Designing an antibody Fv against FlgN

The target is the flagellar protein FlgN from a Candidatus Fermentithermobacillaceae bacterium: MTEKTLSFLLREIGSAIDRLIELAEQKTEVIVSGDVTGLNEIVAKEDDVSRSLAALEEERTRLAGPKAEASPEIETLRNSLREKAEKMRVLNERNQELLRQGLKLVEFELKLLMPQPSYKGAPAQGPVLFDHKV

The starting Fv, with VH and VL each numbered sequentially: VH: EVHLVESGGALVKPGGSLKLSCAASGFLLFPYDMSWVRQTPDKRLEWVATIADFAGDTYYPDSVKGQFTISRDNAKNTLYLQMSSLKSEDTAMYYCSIPDGYTMRYWGQGTSVTVSS VL: DVLMTQTPLSLPVSLGDQASISCKSSQSLSDDGGNNGLEWYLQKPGQSPKLLVYKVSNRASGVPDRFSGSGSGTDFTLKISRVEAEDLGTYYCFQSVDFLSAFGGGTKLEIK

A model of the two together, with the target as the first chain:
Amino acid sequence: MTEKTLSFLLREIGSAIDRLIELAEQKTEVIVSGDVTGLNEIVAKEDDVSRSLAALEEERTRLAGPKAEASPEIETLRNSLREKAEKMRVLNERNQELLRQGLKLVEFELKLLMPQPSYKGAPAQGPVLFDHKV
Amino acid sequence: EVHLVESGGALVKPGGSLKLSCAASGFLLFPYDMSWVRQTPDKRLEWVATIADFAGDTYYPDSVKGQFTISRDNAKNTLYLQMSSLKSEDTAMYYCSIPDGYTMRYWGQGTSVTVSS
Amino acid sequence: DVLMTQTPLSLPVSLGDQASISCKSSQSLSDDGGNNGLEWYLQKPGQSPKLLVYKVSNRASGVPDRFSGSGSGTDFTLKISRVEAEDLGTYYCFQSVDFLSAFGGGTKLEIK
């Protein structure tokens, strides 16, 4: 019973990271589509899962023994967590780059729709550049 | 790419204390061992502390044992180094590092500590 | 504590030369005591150290094949078959034994 408590917490931590990975994949979709409302909803869910992960990690720390004494089962779970953490890192880097690229596109579209101070009768740029892609 | 950012380096007088921080972004720290390494002005690299993953056991070389304390706050994704009774030989650039299976694969940019009157 | 003795301290080379750096440890790295093997790092001016070789002879990702590590027991060597300008900097060997770690004193590879 208590010997399974550490194993249970490590599996719960793994499930929380799996949820963060799933949210990061959904985040990619809303970034690409320009869905700002969807992005905000995903960030709120990420915050909730991150708080749950922090609580699980605090409990796990109270139960952990020396690394050299860990069973093969515990070491397998630890290695799984390291793999999940690396996957999350890669997805976060990808999403940050996509956000940066999306922001540059919005800035470019705004510059085309906001005529420079050529006040002598020129209207705004053509209507095809009014469309903010979402 | 892992982003490790050390902070807290300062100019301090001999006998003083200082607490360094290493914050990670985009990377979950808790499943890894974490280390502090310093580089002295003569370019020598010296390992100064390791904290084990999960269990939190700590390890130090004899040169700083009892003087430095490594700790971590996994909820804040942050590593700390508490330094006390600082001496001129503790002047160095302090790096945090995240090993990958005991290999020091990820390094921060460093924070500078100067111990001088 | 583990002692790592690195030679030479300075290694002037011409571009295209071979270079060889030696590292000797006070303890054998082949023990079953949890050793991670010998590693080599390169630090270029203004940068953090970067891993070149781990477990004696394995090149890290992105490291050119002109770098090769070898050795066993207490004696290890890093060789660079043809030195290029980007290889200049300070090389460190490193080992960890039973969670205690040490770096070698460094070898500065420079043009001369």
């Amino acid at each position: 019973m208590t010997e399974k408590t550490l194993s249970f917490l490590l599996r719960e931590i793994g499930s929380a990271i799996d949820r963060l990975i799933e949210l990061a994949e959904q985040k990619t979709e809303v970034i690409v589509s320009g869905d700002v409302t969807g992005l905000n909803e995903i960030v709120a869910k990420e915050d909730d899962v991150s708080r749950s992960l922090a609580a699980l990690e605090e409990e796990r720390t109270r139960l952990a023994g020396p690394k050299a004494e860990a069973s093969p089962e515990i070491e397998t779970l630890r290695n799984s967590l390291r793999e999940k953490a690396e996957k999350m890192r890669v997805l976060n880097e990808r999403n940050q780059e996509l956000l940066r690229q999306g922001l540059k596109l919005v800035e470019f579209e705004l510059k085309l729709l906001m005529p420079q101070p050529s006040y002598k009768g020129a209207p705004a740029q053509g209507p095809v550049l009014f469309d903010h892609k979402v | 790419e892992v982003h490790l950012v050390e902070s807290g380096g300062a100019l301090v007088k001999p006998g003083g204390s200082l607490k360094l921080s290493c914050a990670a972004s985009g990377f979950l720290l808790f499943p890894y061992d974490m280390s502090w390494v310093r580089q002295t002005p003569d370019k020598r690299l010296e390992w100064v502390a390791t904290i084990a993953d999960f269990a939190g056991d700590t390890y130090y070389p004899d040169s700083v044992k009892g003087q430095f304390t490594i700790s971590r706050d996994n909820a804040k994704n942050t590593l700390y180094l508490q330094m006390s009774s600082l001496k001129s030989e503790d002047t160095a650039m302090y790096y945090c590092s995240i090993p990958d299976g005991y290999t020091m694969r990820y390094w921060g940019q460093g924070t500078s500590v100067t111990v001088s009157s | 504590d583990v002692l790592m003795t690195q030679t030479p301290l300075s290694l002037p080379v011409s571009l295209g030369d071979q270079a060889s750096i030696s590292c000797k440890s006070s303890q054998s790295l082949s023990d079953d005591g949890g050793n991670n093997g010998l590693e080599w790092y390169l630090q270029k001016p203004g940068q953090s150290p970067k891993l070149l070789v781990y477990k004696v002879s394995n090149r890290a990702s992105g490291v050119p094949d002109r770098f090769s590590g070898s050795g066993s027991g207490t004696d290890f060597t890093l060789k660079i078959s043809r030195v290029e300008a980007e290889d200049l900097g300070t090389y460190y060997c490193f080992q960890s034994v039973d969670f205690l770690s040490a770096f070698g004193g460094g070898t500065k590879l420079e043009i001369k």

Every structure here is computed rather than measured, as is each judgment that a change strengthens, weakens or preserves binding.

1. Is predicted binding diminished in the VH Leu28→Val mutant? Yes, it is. In the parent, this CDR-H1 leucine rests against FlgN's helical residues Ile17 and Ala85. The mutant cannot be placed reliably, but the shorter valine may fail to reach that nonpolar surface. The parent is kept.

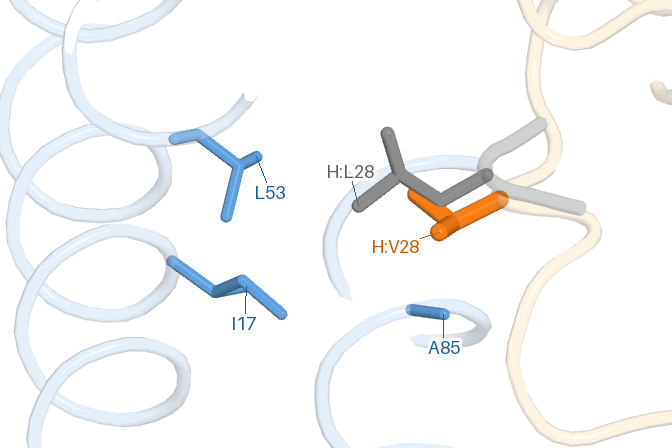
VH Leu28→Val is laid onto the parent's pose near FlgN Ile17, Leu53 and Ala85, with the old side chain gray, the new one orange and the target blue. Only one of the repeated predictions is pictured each time, with dashes for its possible hydrogen bonds; only those that persist from model to model count as bonds in the text.

2. Does VH Pro31→Val give FlgN a stronger predicted partner than the parent? Yes, a stronger one. The CDR-H1 proline packs against target Arg82 and makes a backbone hydrogen bond to it, whereas valine lies against Ala85. VH Leu28 also gains FlgN Met88, and VH Phe30 gains Leu53. Removing proline's rigid ring may let the loop settle onto these hydrophobic residues. This mutant becomes the parent.

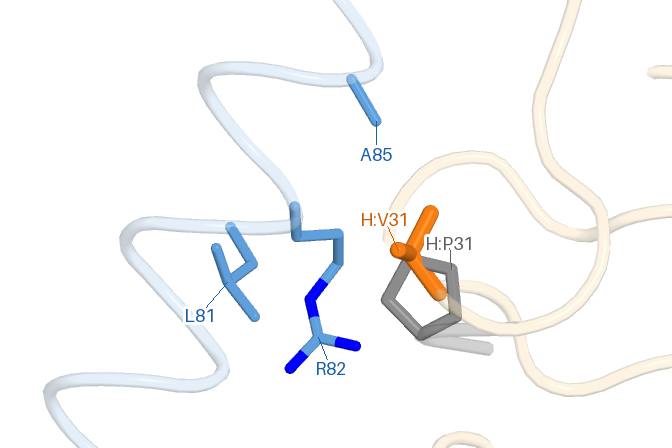
VH Pro31→Val is shown with FlgN Leu81, Arg82 and Ala85.

3. After VH Ala52→Leu, how well is the Fv expected to bind? Probably far less well than before. This CDR-H2 alanine has no lasting contact with FlgN, and the mutant yields no trustworthy pose. Contacts cannot explain the loss, though leucine might crowd its own loop. Alanine stays.

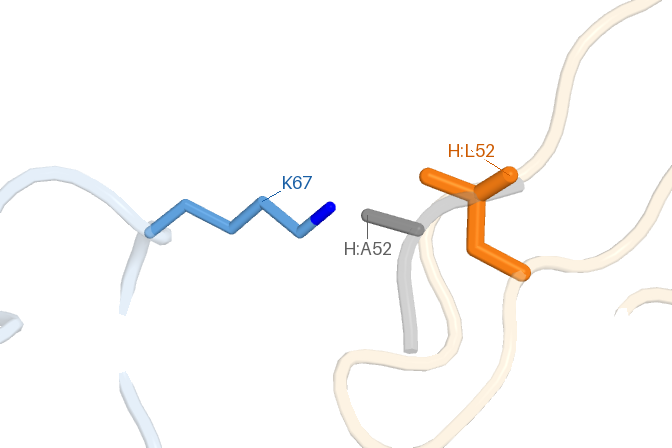
VH Ala52→Leu is shown with FlgN Lys67.

4. Is modelled binding diminished by combining VH Leu28→Phe, Ala55→Asp and Asp57→Tyr with VL Phe99→Glu? No, it is about the same. As the pose shifts, VH Phe28 trades target Ile17 for Leu20 and Ala85. In CDR-H2, Asp55 forms a salt bridge with FlgN Arg60 but approaches the similarly charged Glu57. VH Tyr57 still meets target Pro66 but loses aspartate's hydrogen bond to the Lys67 backbone. VL position 99, in CDR-L3, makes no steady contact either way. Gains and losses may cancel, and the parent is unchanged.

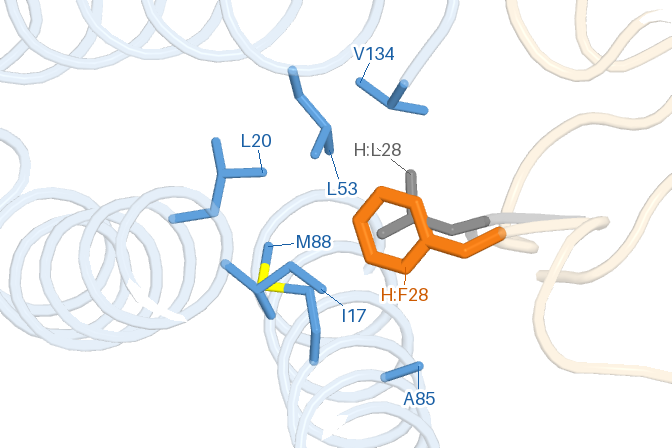
VH Leu28→Phe is shown with FlgN Ile17, Leu20, Leu53, Ala85 and Met88.

5. Could VH Gly56→Arg make a stronger partner for FlgN? Yes, it is predicted to. The CDR-H2 glycine has no steady contact, while arginine, in a shifted pose, lies against target Arg78. Both are positive, but arginines can stack, and the added packing may outweigh the repulsion. The replacement is carried forward.

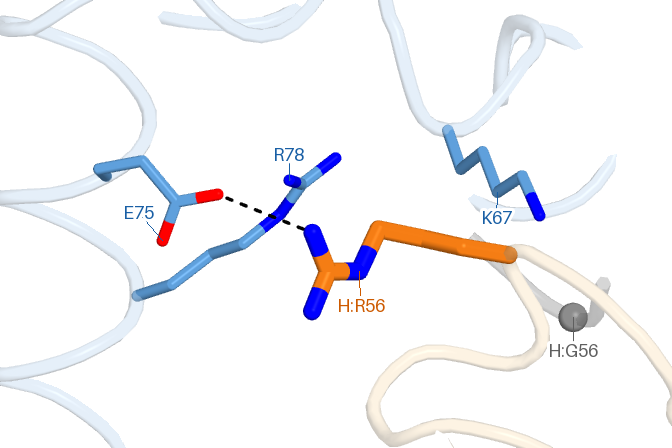
VH Gly56→Arg is shown with FlgN Lys67, Glu75 and Arg78.

6. With VH Leu28→Phe, Val31→Ala, Arg56→Gly and Asp57→Gly together, what binding is expected? Probably much weaker binding. The Fv moves, and VH Phe28 exchanges target Ile17 and Met88 for Leu20 and Ser50. VH Val31 has regained the packing and backbone hydrogen bond with FlgN Arg82 in the parent, but alanine only grazes Ala85. VH Gly56 and Phe54 both lose their packing against target Arg78. Trimming several side chains plausibly costs too much contact, although no single replacement can be blamed. The parent stands.

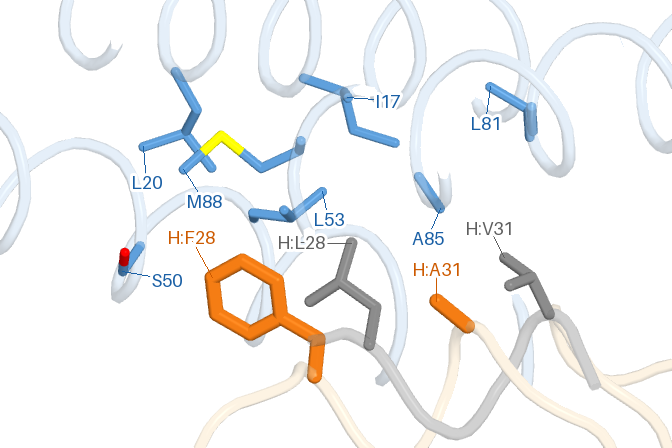
VH Leu28→Phe and Val31→Ala are shown with FlgN Ile17, Leu20, Ser50, Leu53, Ala85 and Met88.

7. Does VH Leu28→Val diminish predicted binding in the present parent? Yes, greatly. The leucine now nestles among FlgN Ile17, Leu53 and Met88, and valine again gives no dependable pose. Since the larger phenylalanine reaches this patch in other mutants, valine is probably too short. Leucine is retained.

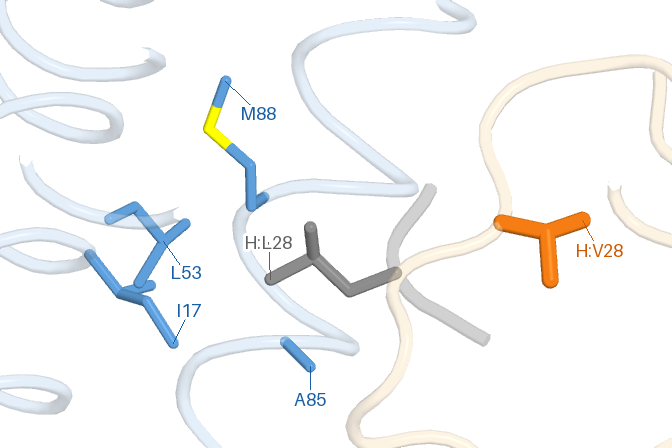
VH Leu28→Val is shown with FlgN Ile17, Leu53, Ala85 and Met88.

8. Is VH Phe54→Tyr expected to give FlgN a stronger partner? No, a weaker one. This CDR-H2 phenylalanine packs against target Arg60, Arg78 and Leu81, with a backbone hydrogen bond to Arg60. Tyrosine gives up that bond and Leu81, instead touching Ala64 and hydrogen-bonding to Arg78. In the shifted pose, VH Asp53 gains a salt bridge to FlgN Arg78 while VH Arg56 leaves it. The hydroxyl may draw the ring out of its hydrophobic seat. Phenylalanine stays.

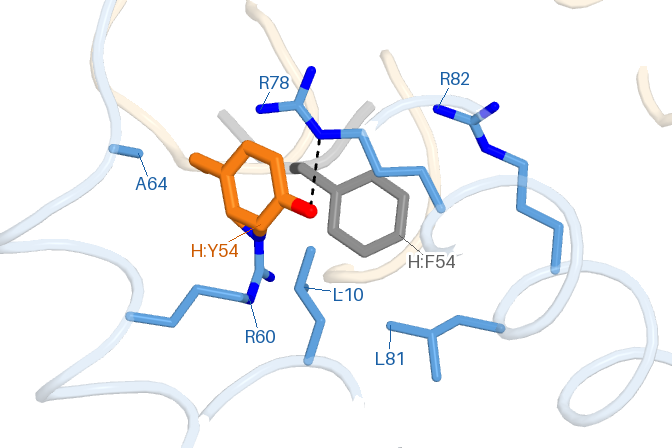
VH Phe54→Tyr is shown with FlgN Arg60, Ala64, Arg78 and Leu81.

9. After VH Gly26→Lys, Phe27→Leu, Phe30→Met and Thr103→Ala, how well should the Fv bind? Probably less well than before. The pose shifts, and in CDR-H1, Lys26 reaches FlgN Gln96, Leu27 keeps the contact with Arg89, and Met30 adds Leu53 to Glu57. Position 103 in CDR-H3 has no steady contact before or after. These contacts do not explain the decline, though losing the aromatic rings might matter. None of the replacements is kept.

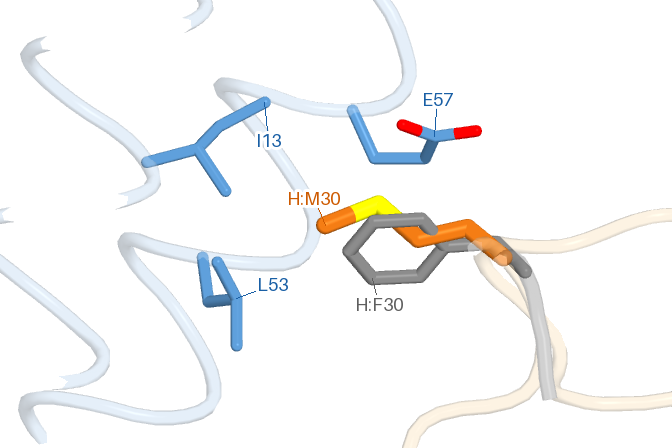
VH Phe30→Met is shown with FlgN Ile13, Leu53 and Glu57.

10. Is computed binding diminished in the VH Arg56→Asp mutant? Yes, diminished. A negative charge might seem to suit target Arg78, but the pose shifts and aspartate makes no lasting contact with FlgN. Like the original glycine, it lacks arginine's length, suggesting that reach counts for more here than charge pairing. Arginine remains.

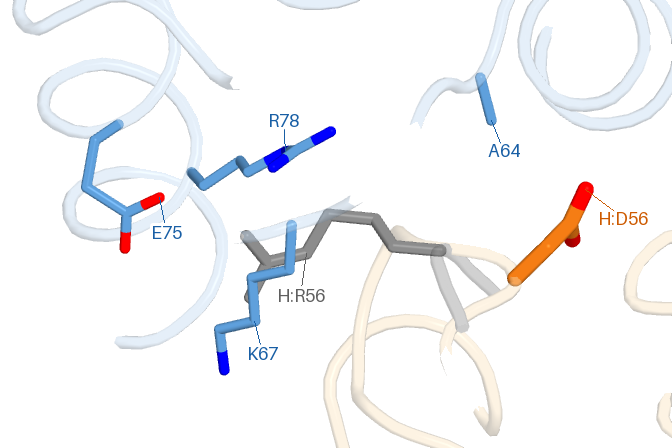
VH Arg56→Asp is shown with FlgN Lys67, Glu75 and Arg78.

11. Would VH Phe30→Ile offer FlgN a stronger predicted partner? No, a far weaker one. The parent's ring lies against target Glu57, while the mutant has no reliable placement. Isoleucine branches close to the backbone and may be unable to lie along the helix as the flat ring does. The parent is kept.

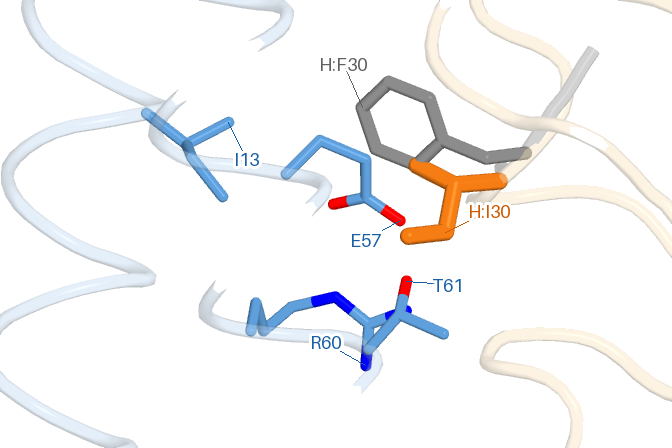
VH Phe30→Ile is laid onto the parent's pose near FlgN Ile13, Glu57, Arg60 and Thr61.

12. Following VH Gly26→Ala, Asp33→Ser and Met34→Thr plus VL Phe99→Trp, how well is the Fv expected to bind? Probably better than before. VH Ala26 only brushes FlgN Arg89, Asn92 and Glu93, and the other replaced positions have no steady contact, old or new. The pose shifts, however: VH His3 gains target Glu93, VH Phe54 gains Leu10, and VH Arg56 moves from Arg78 to Thr61, escaping the like charge. The benefit seems indirect and cannot be assigned to one replacement. All four enter the parent.

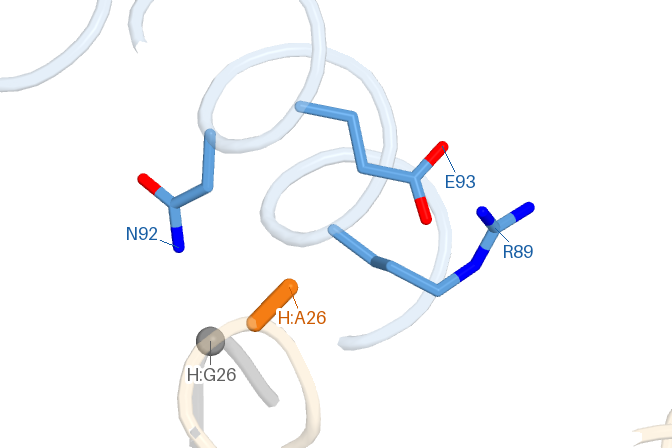
VH Gly26→Ala is shown with FlgN Arg89, Asn92 and Glu93.

13. Do VH Phe30→Trp, Val31→Arg, Asp57→Gly and Tyr102→Glu together diminish predicted binding? Yes, severely. In the parent, VH Phe30 packs against FlgN Ile13, Leu53 and Glu57. VH Val31 and the CDR-H3 residue Tyr102 hydrogen-bond to target Arg82, and VH Asp57 to the Lys67 backbone. The mutant gives no credible pose. Tryptophan's bulk or a new positive charge beside FlgN Arg82 could be responsible, but neither is tested alone. The parent stands.

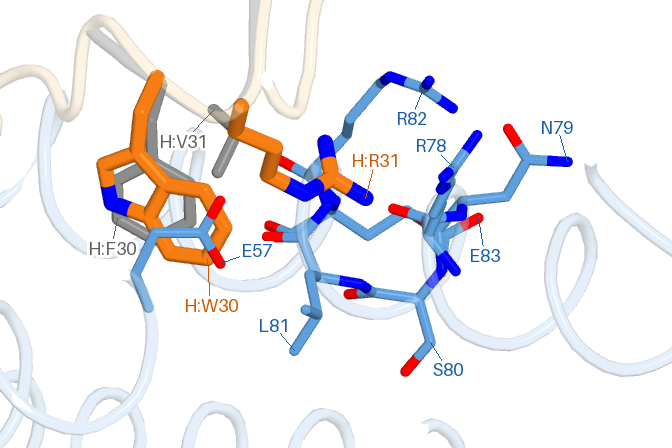
VH Phe30→Trp and Val31→Arg are laid onto the parent's pose near FlgN Glu57, Arg78, Leu81 and Arg82.

14. Does VH Ala55→Ser give FlgN a stronger modelled partner? Yes, a stronger one. Alanine skims target Arg60, and serine just as lightly touches Glu57, Arg60 and Thr61. Elsewhere, VH Arg56 gains a salt bridge with FlgN Glu58, VH Asp57 packs against Pro66, and framework VH Asn74 meets Ala54, though VH Leu28 loses Met88. The small polar side chain may help CDR-H2 settle against this charged surface. The replacement is kept.

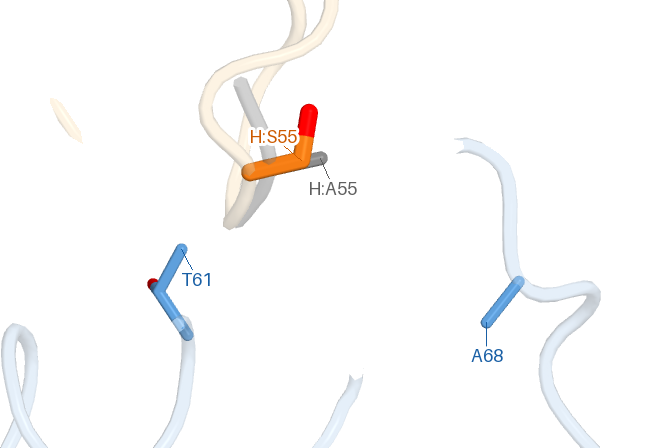
VH Ala55→Ser is shown with FlgN Thr61 and Ala68.

The best design carries VH Gly26→Ala, Pro31→Val, Asp33→Ser, Met34→Thr, Ala55→Ser and Gly56→Arg, with VL Phe99→Trp. It has a confidently modelled interface and is predicted to bind far better than the starting Fv: VH: EVHLVESGGALVKPGGSLKLSCAASAFLLFVYSTSWVRQTPDKRLEWVATIADFSRDTYYPDSVKGQFTISRDNAKNTLYLQMSSLKSEDTAMYYCSIPDGYTMRYWGQGTSVTVSS VL: DVLMTQTPLSLPVSLGDQASISCKSSQSLSDDGGNNGLEWYLQKPGQSPKLLVYKVSNRASGVPDRFSGSGSGTDFTLKISRVEAEDLGTYYCFQSVDWLSAFGGGTKLEIK

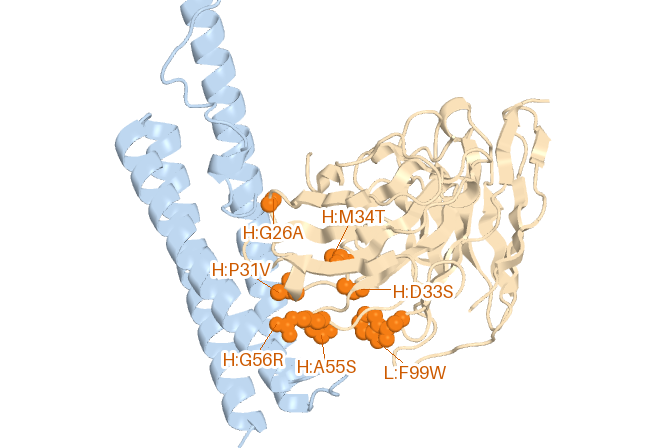
The final complex shows FlgN in pale blue and the Fv in pale orange, with side chains that differ from the start as orange spheres.

The predictions favor an interface carried by CDR-H1 and CDR-H2, with help from the VH framework. Its hydrophobic center uses leucine at VH 28 against FlgN Ile17, Leu53 and Ala85, phenylalanine at VH 30 against Ile13, Leu53 and Glu57, and phenylalanine at VH 54 among Leu10, Leu81 and the neighboring arginines. Valine is preferred to proline at VH 31, beside target Arg82.

Around this center, the models favor a small serine at VH 55 and a long arginine at VH 56, which ends up paired with FlgN Glu58. They also retain VH Asp53 paired with target Arg82, and VH Asp57 bonded to the Lys67 backbone. They argue against valine at VH 28, isoleucine at 30, leucine at 52, tyrosine at 54 and aspartate at 56, and against trimming several contacting side chains at once.